The target is a bacterial DUF6389 family protein.

Target sequence: MTRDEYIQHVEAVLGEHTESATSRLAAALIDVPPKVQKVEIQIFVDQDGEGFLDVRVELVGPDLFVLNRAIATYAELFRTRMTEEGLEPALPLMEPGGESFSVHDTLTDCAATWLSTVWVKTRRTAFHIPIVVVSHDGYGATTPFNLDHPA

Starting binder: SYYEAKSVIYKLLENPEYLDDLEDFLESNTPESQREFLRLMLSFLRKNYPEELEEEDFEIDEDDEENKDKLYEIIVRFVLRNR

Predicted structure:
Amino acid sequence: MTRDEYIQHVEAVLGEHTESATSRLAAALIDVPPKVQKVEIQIFVDQDGEGFLDVRVELVGPDLFVLNRAIATYAELFRTRMTEEGLEPALPLMEPGGESFSVHDTLTDCAATWLSTVWVKTRRTAFHIPIVVVSHDGYGATTPFNLDHPA
Amino acid sequence: SYYEAKSVIYKLLENPEYLDDLEDFLESNTPESQREFLRLMLSFLRKNYPEELEEEDFEIDEDDEENKDKLYEIIVRFVLRNR
Repeated sequence: MTRDEYIQHVEAVLGEHTESATSRLAAALIDVPPKVQKVEIQIFVDQDGEGFLDVRVELVGPDLFVLNRAIATYAELFRTRMTEEGLEPALPLMEPGGESFSVHDTLTDCAATWLSTVWVKTRRTAFHIPIVVVSHDGYGATTPFNLDHPA
Repeated sequence: SYYEAKSVIYKLLENPEYLDDLEDFLESNTPESQREFLRLMLSFLRKNYPEELEEEDFEIDEDDEENKDKLYEIIVRFVLRNR
């Protein structure tokens, strides 16, 4: 599978989840306390964890765990899990090191692009707290970046 | 969850003052829940930062309640060395 074919498949799956992610992100950000210093949208592509792609919202600020307990119902914007029938949702299953391109970087950049779309769909008013799309593991060519200024 | 534990470790490296928040969070949960979260954090460290752990840190019984404080101590030590 070529890199472009992989991207097309990933974008199709993420696209099917845009409305759900939009609703969840909007809900997570409805009533953000003034003490929140930053919103992170975290992209994890760790195949050895509990899934293959996990995209979640985190509020950063004092009393970190209390802040995030309040949004826990909405924080997962997208999540895969491995089943007996493969990944659910059905992202293309790729073998580490078996491809001519970096699957982790490509997947991270696909999710980052998709999040820009999700963010546009949730915008109701100006949001004065920084919102950063981040890959803490360091994957992707486009992360980290701010969503507040999508130009 | 594992990703929650992973995110917390990255936050602690970014700002070690969050160790106070972690302590408060753990104390507000049952001992079983405290141990489980610490176990997930150690699992992340063993996989991703093995050279930052001592040999004995790989041998610790994560399920033994007597080791809960030791698990926490490993996390604190890691954060303070790598901040």

All structures and binding effects here are computed rather than measured, and may be mistaken.

What do S1Y, E4D and V8W do to the binder? S1 and E4 only graze the target, while V8 rests on target F65. Predicted affinity is far lower, with no reliable pose. Tryptophan may be too bulky for valine's place, though the other edits could contribute.

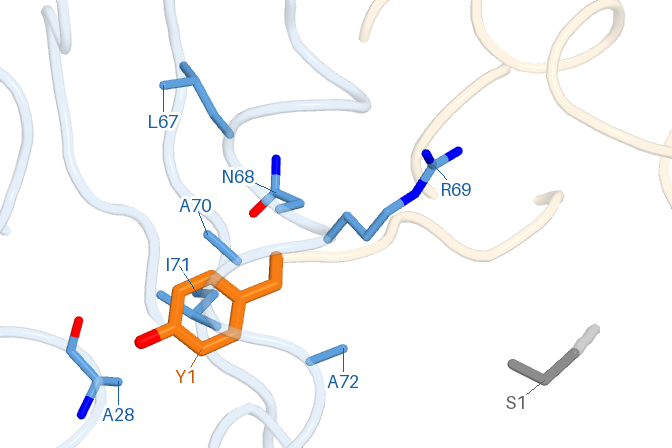
S1Y overlaid on the earlier pose near target L67, N68 and R69, with the old side chain gray, the new one orange and target residues blue. Here and below, any dashes link polar atoms that lie close in one sampled model; only those that persist from model to model count as bonds in the text.

How about Y2R, E4N and S7Y? Y2 lies against target G49 and E50, E4 brushes target R56, and S7 hydrogen-bonds to target Q42 and E58. The design ranks far worse and cannot be placed confidently. Tyrosine might crowd a polar spot that serine fits.

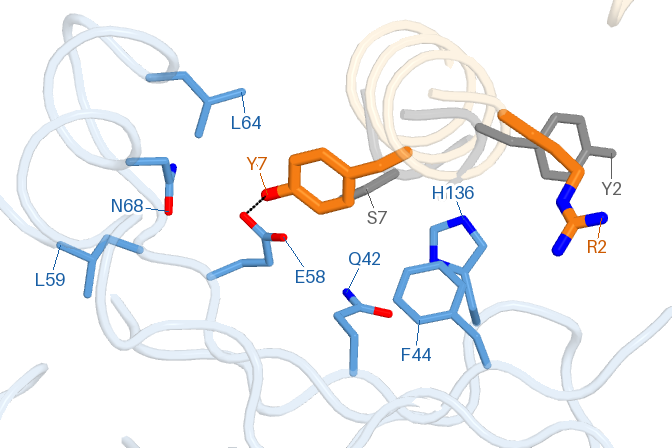
S7Y and Y2R, with target Q42, F44 and E58.

What if helix 1 takes V8F and K11F? V8 touches target F65, and K11 forms salt bridges with target E40 and E58. By the model, binding is much less likely. No clear pose emerges, but phenylalanine cannot replace lysine's charge, and two new rings may be hard to fit.

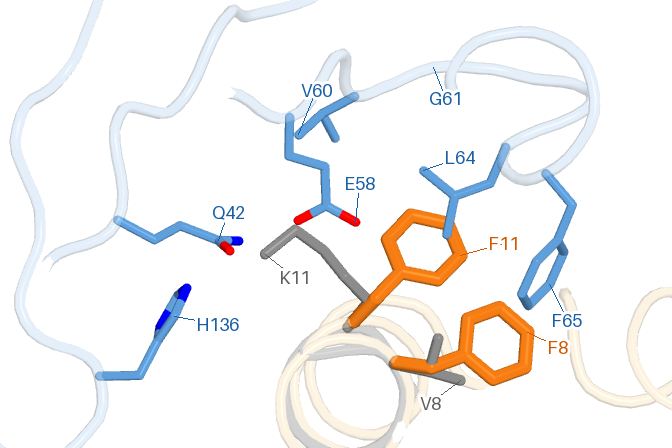
K11F and V8F overlaid on the earlier pose, beside target E58, L64 and F65.

What comes of F37E and S43R, at helix 3 positions with no lasting target contact? This is a better predicted binder and becomes the incumbent, the base for further edits. E37 now leans on target F65, R43 still has no steady partner, and the binder's K6 loses its bridge to target D46. These contacts do not readily explain the gain.

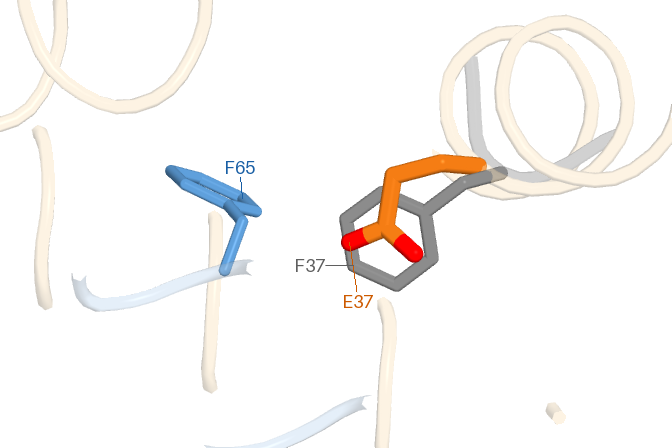
F37E beside target F65, with the old binder overlaid on the new pose.

How does the incumbent respond to K6A and S7A? K6 pairs with target D137 and touches target H136; S7 meets target F44 and hydrogen-bonds to target E58. The edits are predicted to be very damaging, leaving the pose uncertain. Losing both polar links is a plausible cause.

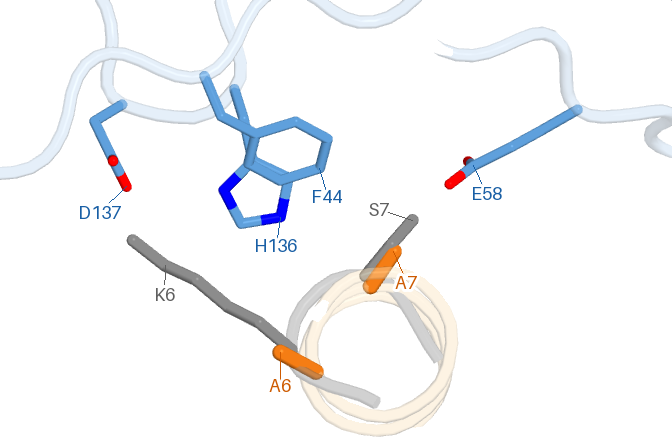
S7A and K6A overlaid on the earlier pose, with target F44, E58, H136 and D137.

And E4D, Y18A and D21S? In the incumbent, E4 bridges to target R56, Y18 contacts target L64, and D21 hydrogen-bonds to the target backbone at D63 and L64. Predicted affinity drops sharply, with no dependable pose. All three side chains shrink, perhaps falling short of their partners.

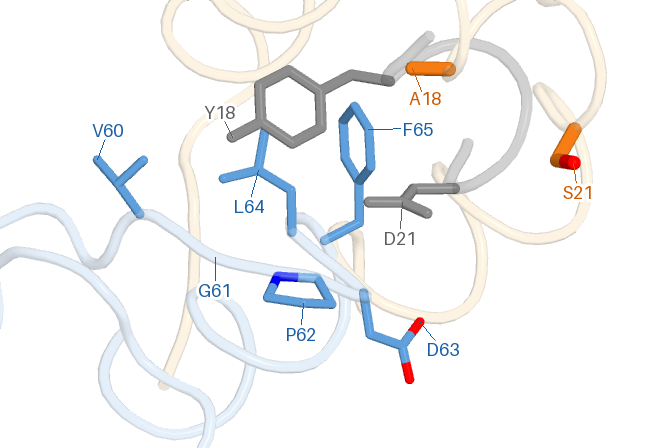
D21S and Y18A overlaid on the earlier pose, near target D63, L64 and F65.

What happens with E4Q and F25Y? E4 pairs with target R56, and F25 sits against target F65 and R69. The result ranks far worse. Y25 keeps both neighbours, but Q4 only skims target R56, so the lost salt bridge or the added hydroxyl could be responsible.

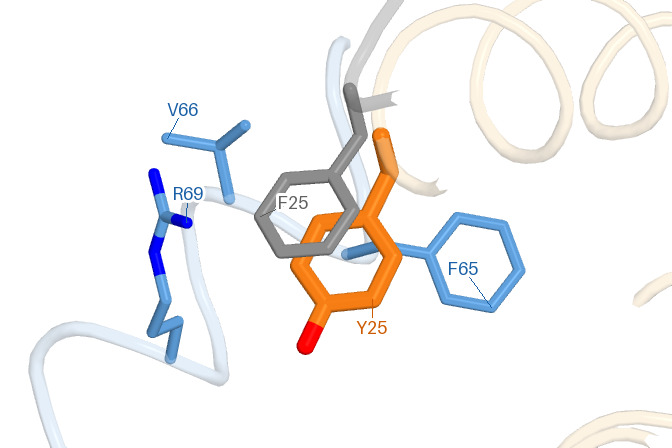
F25Y with target F65, V66 and R69.

Where do Y10H and L12Y lead? Y10 rests on target H136, while L12 just reaches target F65. The model finds this design far less likely to bind and offers no convincing placement. Histidine may cover its partner less well, or Y12 may crowd the interface.

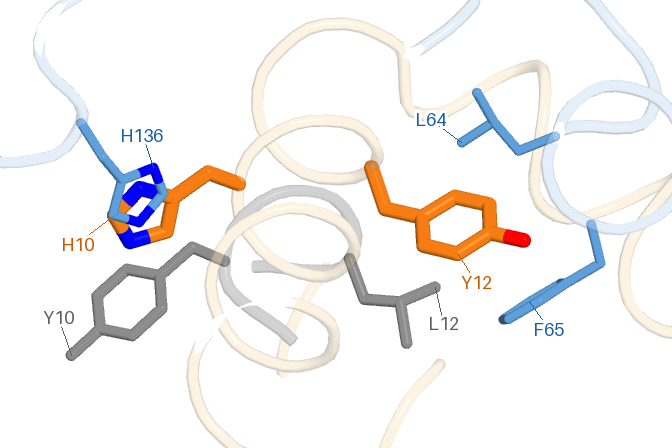
Y10H and L12Y with target L64, F65 and H136.

What about Y3F, E4K and K47V? Y3 contacts target F44 and D54, E4 pairs with target R56, and K47 has no regular partner. This is a much poorer predicted binder. F3 nestles among target F44, F52 and their neighbours, K4 bridges to target D48, and V47 makes only glancing contact. The new pairing may not make up for the lost one.

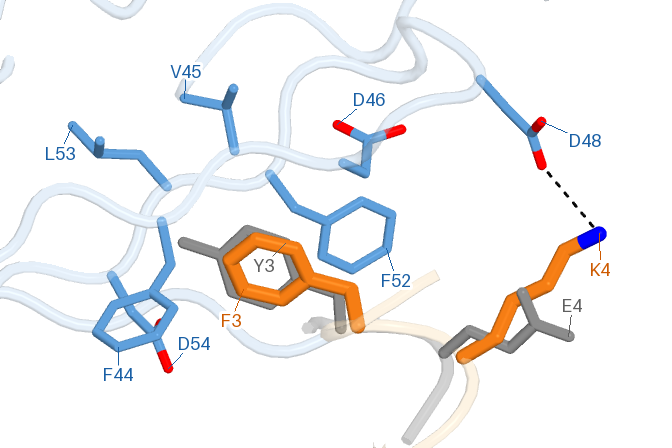
Y3F and E4K near target F44, D48 and D54, with the old binder overlaid on the new pose.

How do Y3Q, E4Y and L22V fare? Y3 lies on target F44 and D54, E4 bridges to target R56, and L22 touches target F65. They rank far worse, and the pose is unresolved. Giving up a ring, a charge and some hydrophobic reach together probably costs too much.

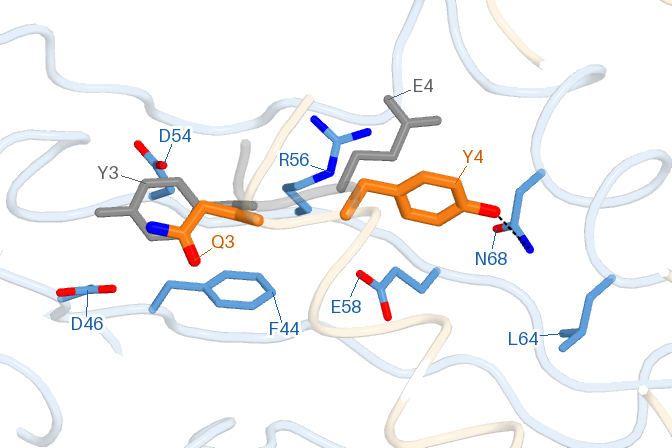
Y3Q and E4Y with target F44, D54 and R56.

What follows from Y2W, L22T and S33T? Y2 has no stable contact in the incumbent, L22 meets target F65, and S33 grazes target R69. Predicted affinity is much lower. The binder shifts, with T33 settling on target R69 and neither W2 nor T22 engaged. Threonine may be too short and polar to replace leucine.

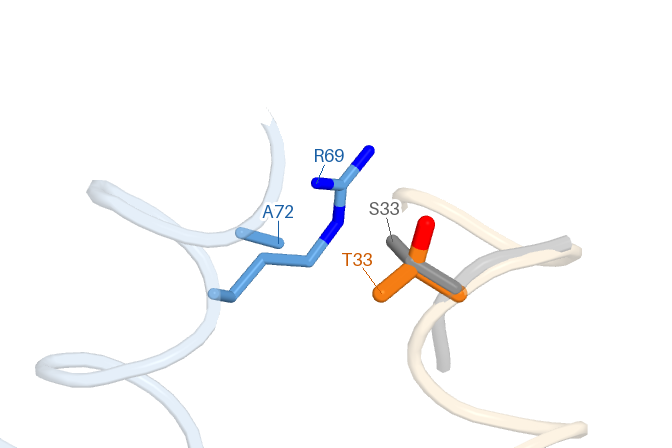
S33T near target R69 and A72, with the old binder overlaid on the new pose.

What if E4Q is paired with F25Q? Again, E4 bridges to target R56 and F25 covers target F65 and R69. The design ranks worse. Q4 loses the bridge, while Q25 stays on target F65 and hydrogen-bonds to target R69. That bond may explain why the loss is smaller than with E4Q and F25Y, a design differing only at position 25.

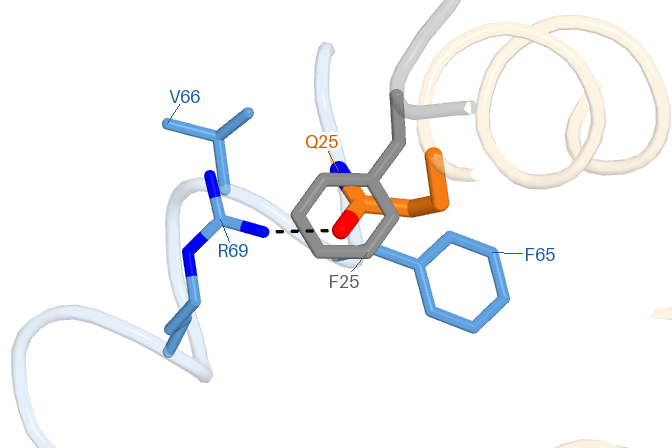
F25Q with target F65, V66 and R69.

What is the effect of K11D and T30D? K11 pairs with target E40 and E58; T30, in a loop, has no steady contact. Binding becomes far less likely by the model, which settles on no pose. An aspartate facing two glutamates would probably be repelled.

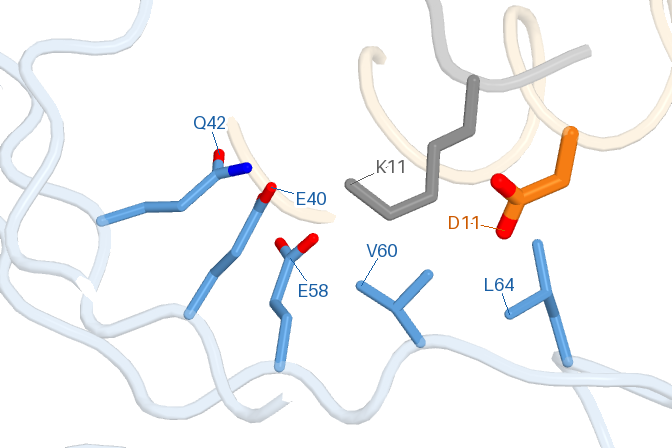
K11D with target E40, E58 and L64.

And Y3E with K11E? Y3 touches target F44 and D54, and K11 bridges to target E40 and E58. The pair is predicted to be severely damaging, with no trustworthy pose. Both edits put negative charge near target acids, suggesting repulsion.

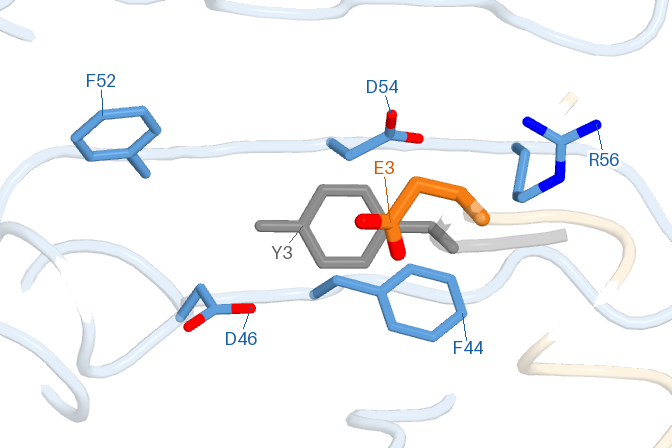
Y3E overlaid on the earlier pose, near target F44, D46 and D54.

How do K6R, E37N and K47E compare? K6 engages target H136 and D137, E37 touches target F65, and K47 lacks a steady partner. They make a far poorer predicted binder, of uncertain placement. Arginine keeps the charge at position 6, so its shape or either other edit may be the cause.

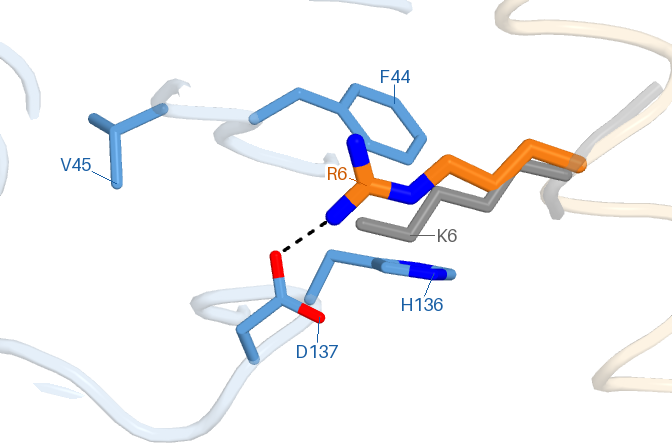
K6R with target F44, H136 and D137.

What do K6G, K11L and N29S bring? Both lysines form salt bridges with target acids, and N29 brushes target R69. Predicted affinity is lower. In a shifted pose, G6 skims target F44, L11 lies on target E58 and L64, and S29 is disengaged. Leucine may mimic lysine's hydrocarbon stem, softening the loss of charge.

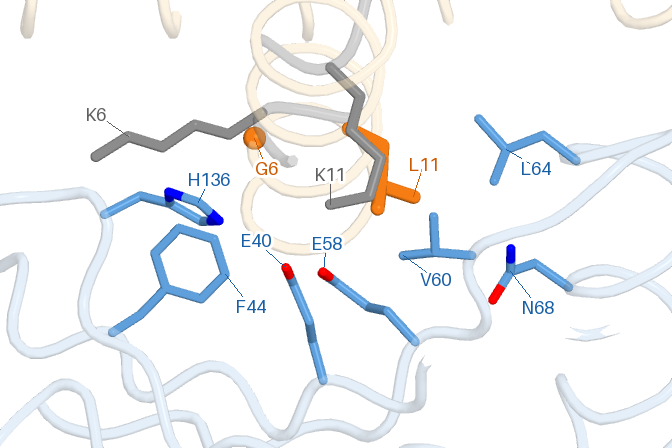
K11L and K6G with target E40, F44, E58 and L64.

What about V8G, L12M and E62P? V8 rests on target F65, L12 hardly reaches it, and E62 sits in a loop with no lasting contact. The edits are predicted to be advantageous, giving a new incumbent. M12 now presses on target F65, G8 scarcely touches it, and P62 stays uninvolved. The binder's S1 and Y2 gain hydrogen bonds, while K11 loses its bridge to target E58. Flexible methionine may use room freed by glycine, but no edit is tested alone.

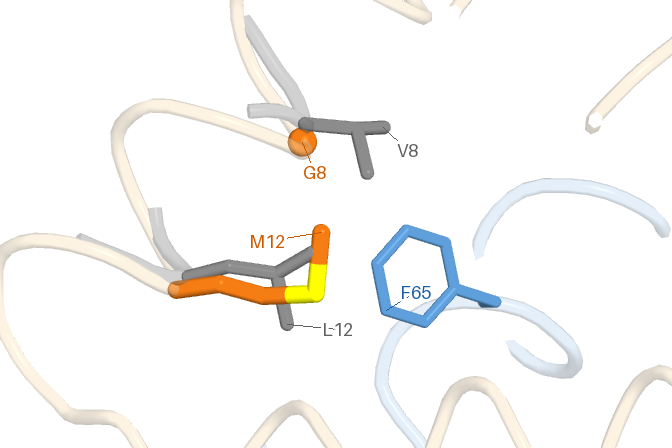
V8G and L12M beside target F65.

How does this incumbent take K11A, M41F and L71I? K11 contacts target E40 and L64, M41 meets target F65, and L71 has no steady target partner. The design ranks far worse and has no credible pose. The missing salt bridge or crowding by F41 could account for it.

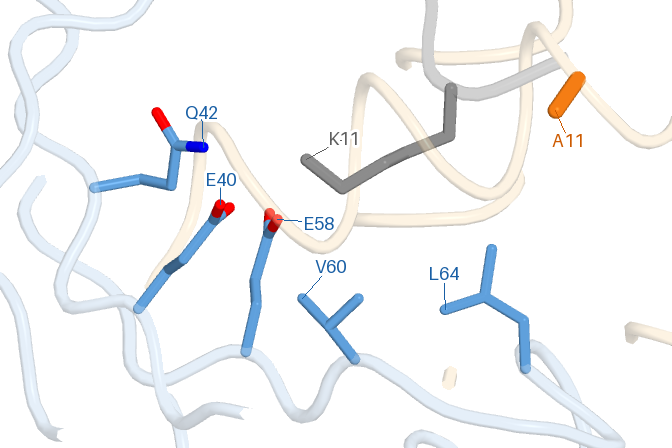
K11A overlaid on the earlier pose, near target E40, E58 and L64.

The best design carries V8G, L12M, F37E, S43R and E62P. It ranks far better than the start, and its interface is confidently predicted.

Final binder: SYYEAKSGIYKMLENPEYLDDLEDFLESNTPESQREELRLMLRFLRKNYPEELEEEDFEIDPDDEENKDKLYEIIVRFVLRNR

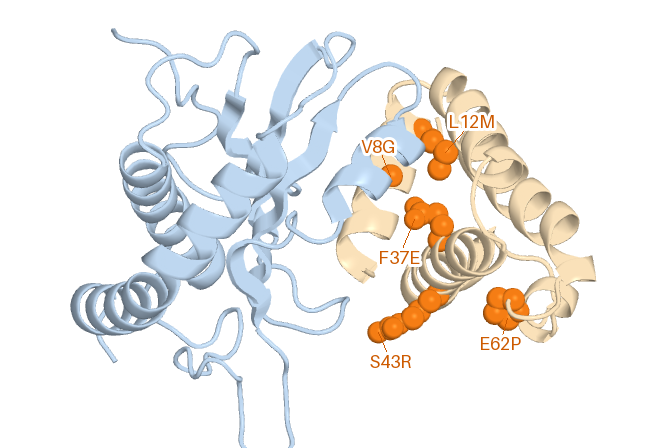
The final complex, with the target pale blue, the binder pale orange and side chains that differ from the start as orange spheres.

The predictions favor complementary charges along binder helix 1: K6 facing target D46, D48 and D137, K11 facing target E40, and E4 facing target R56. On helix 3, R43 ends up paired with target E50. The binder's aromatic Y3 and Y10 cover target F44 and H136, small S7 hydrogen-bonds to target E58, and D21 holds the target backbone at D63 and L64.

Around target F65, they favor a hydrophobic cluster of binder M12, L22, F25 and M41, with a small residue at position 8. They disfavor large rings at binder positions 7, 8 and 12, acids at 3 and 11, shorter side chains at 22, and loss of charge at 4, 6 or 11. Because every design combines edits, these single-position preferences remain inferences.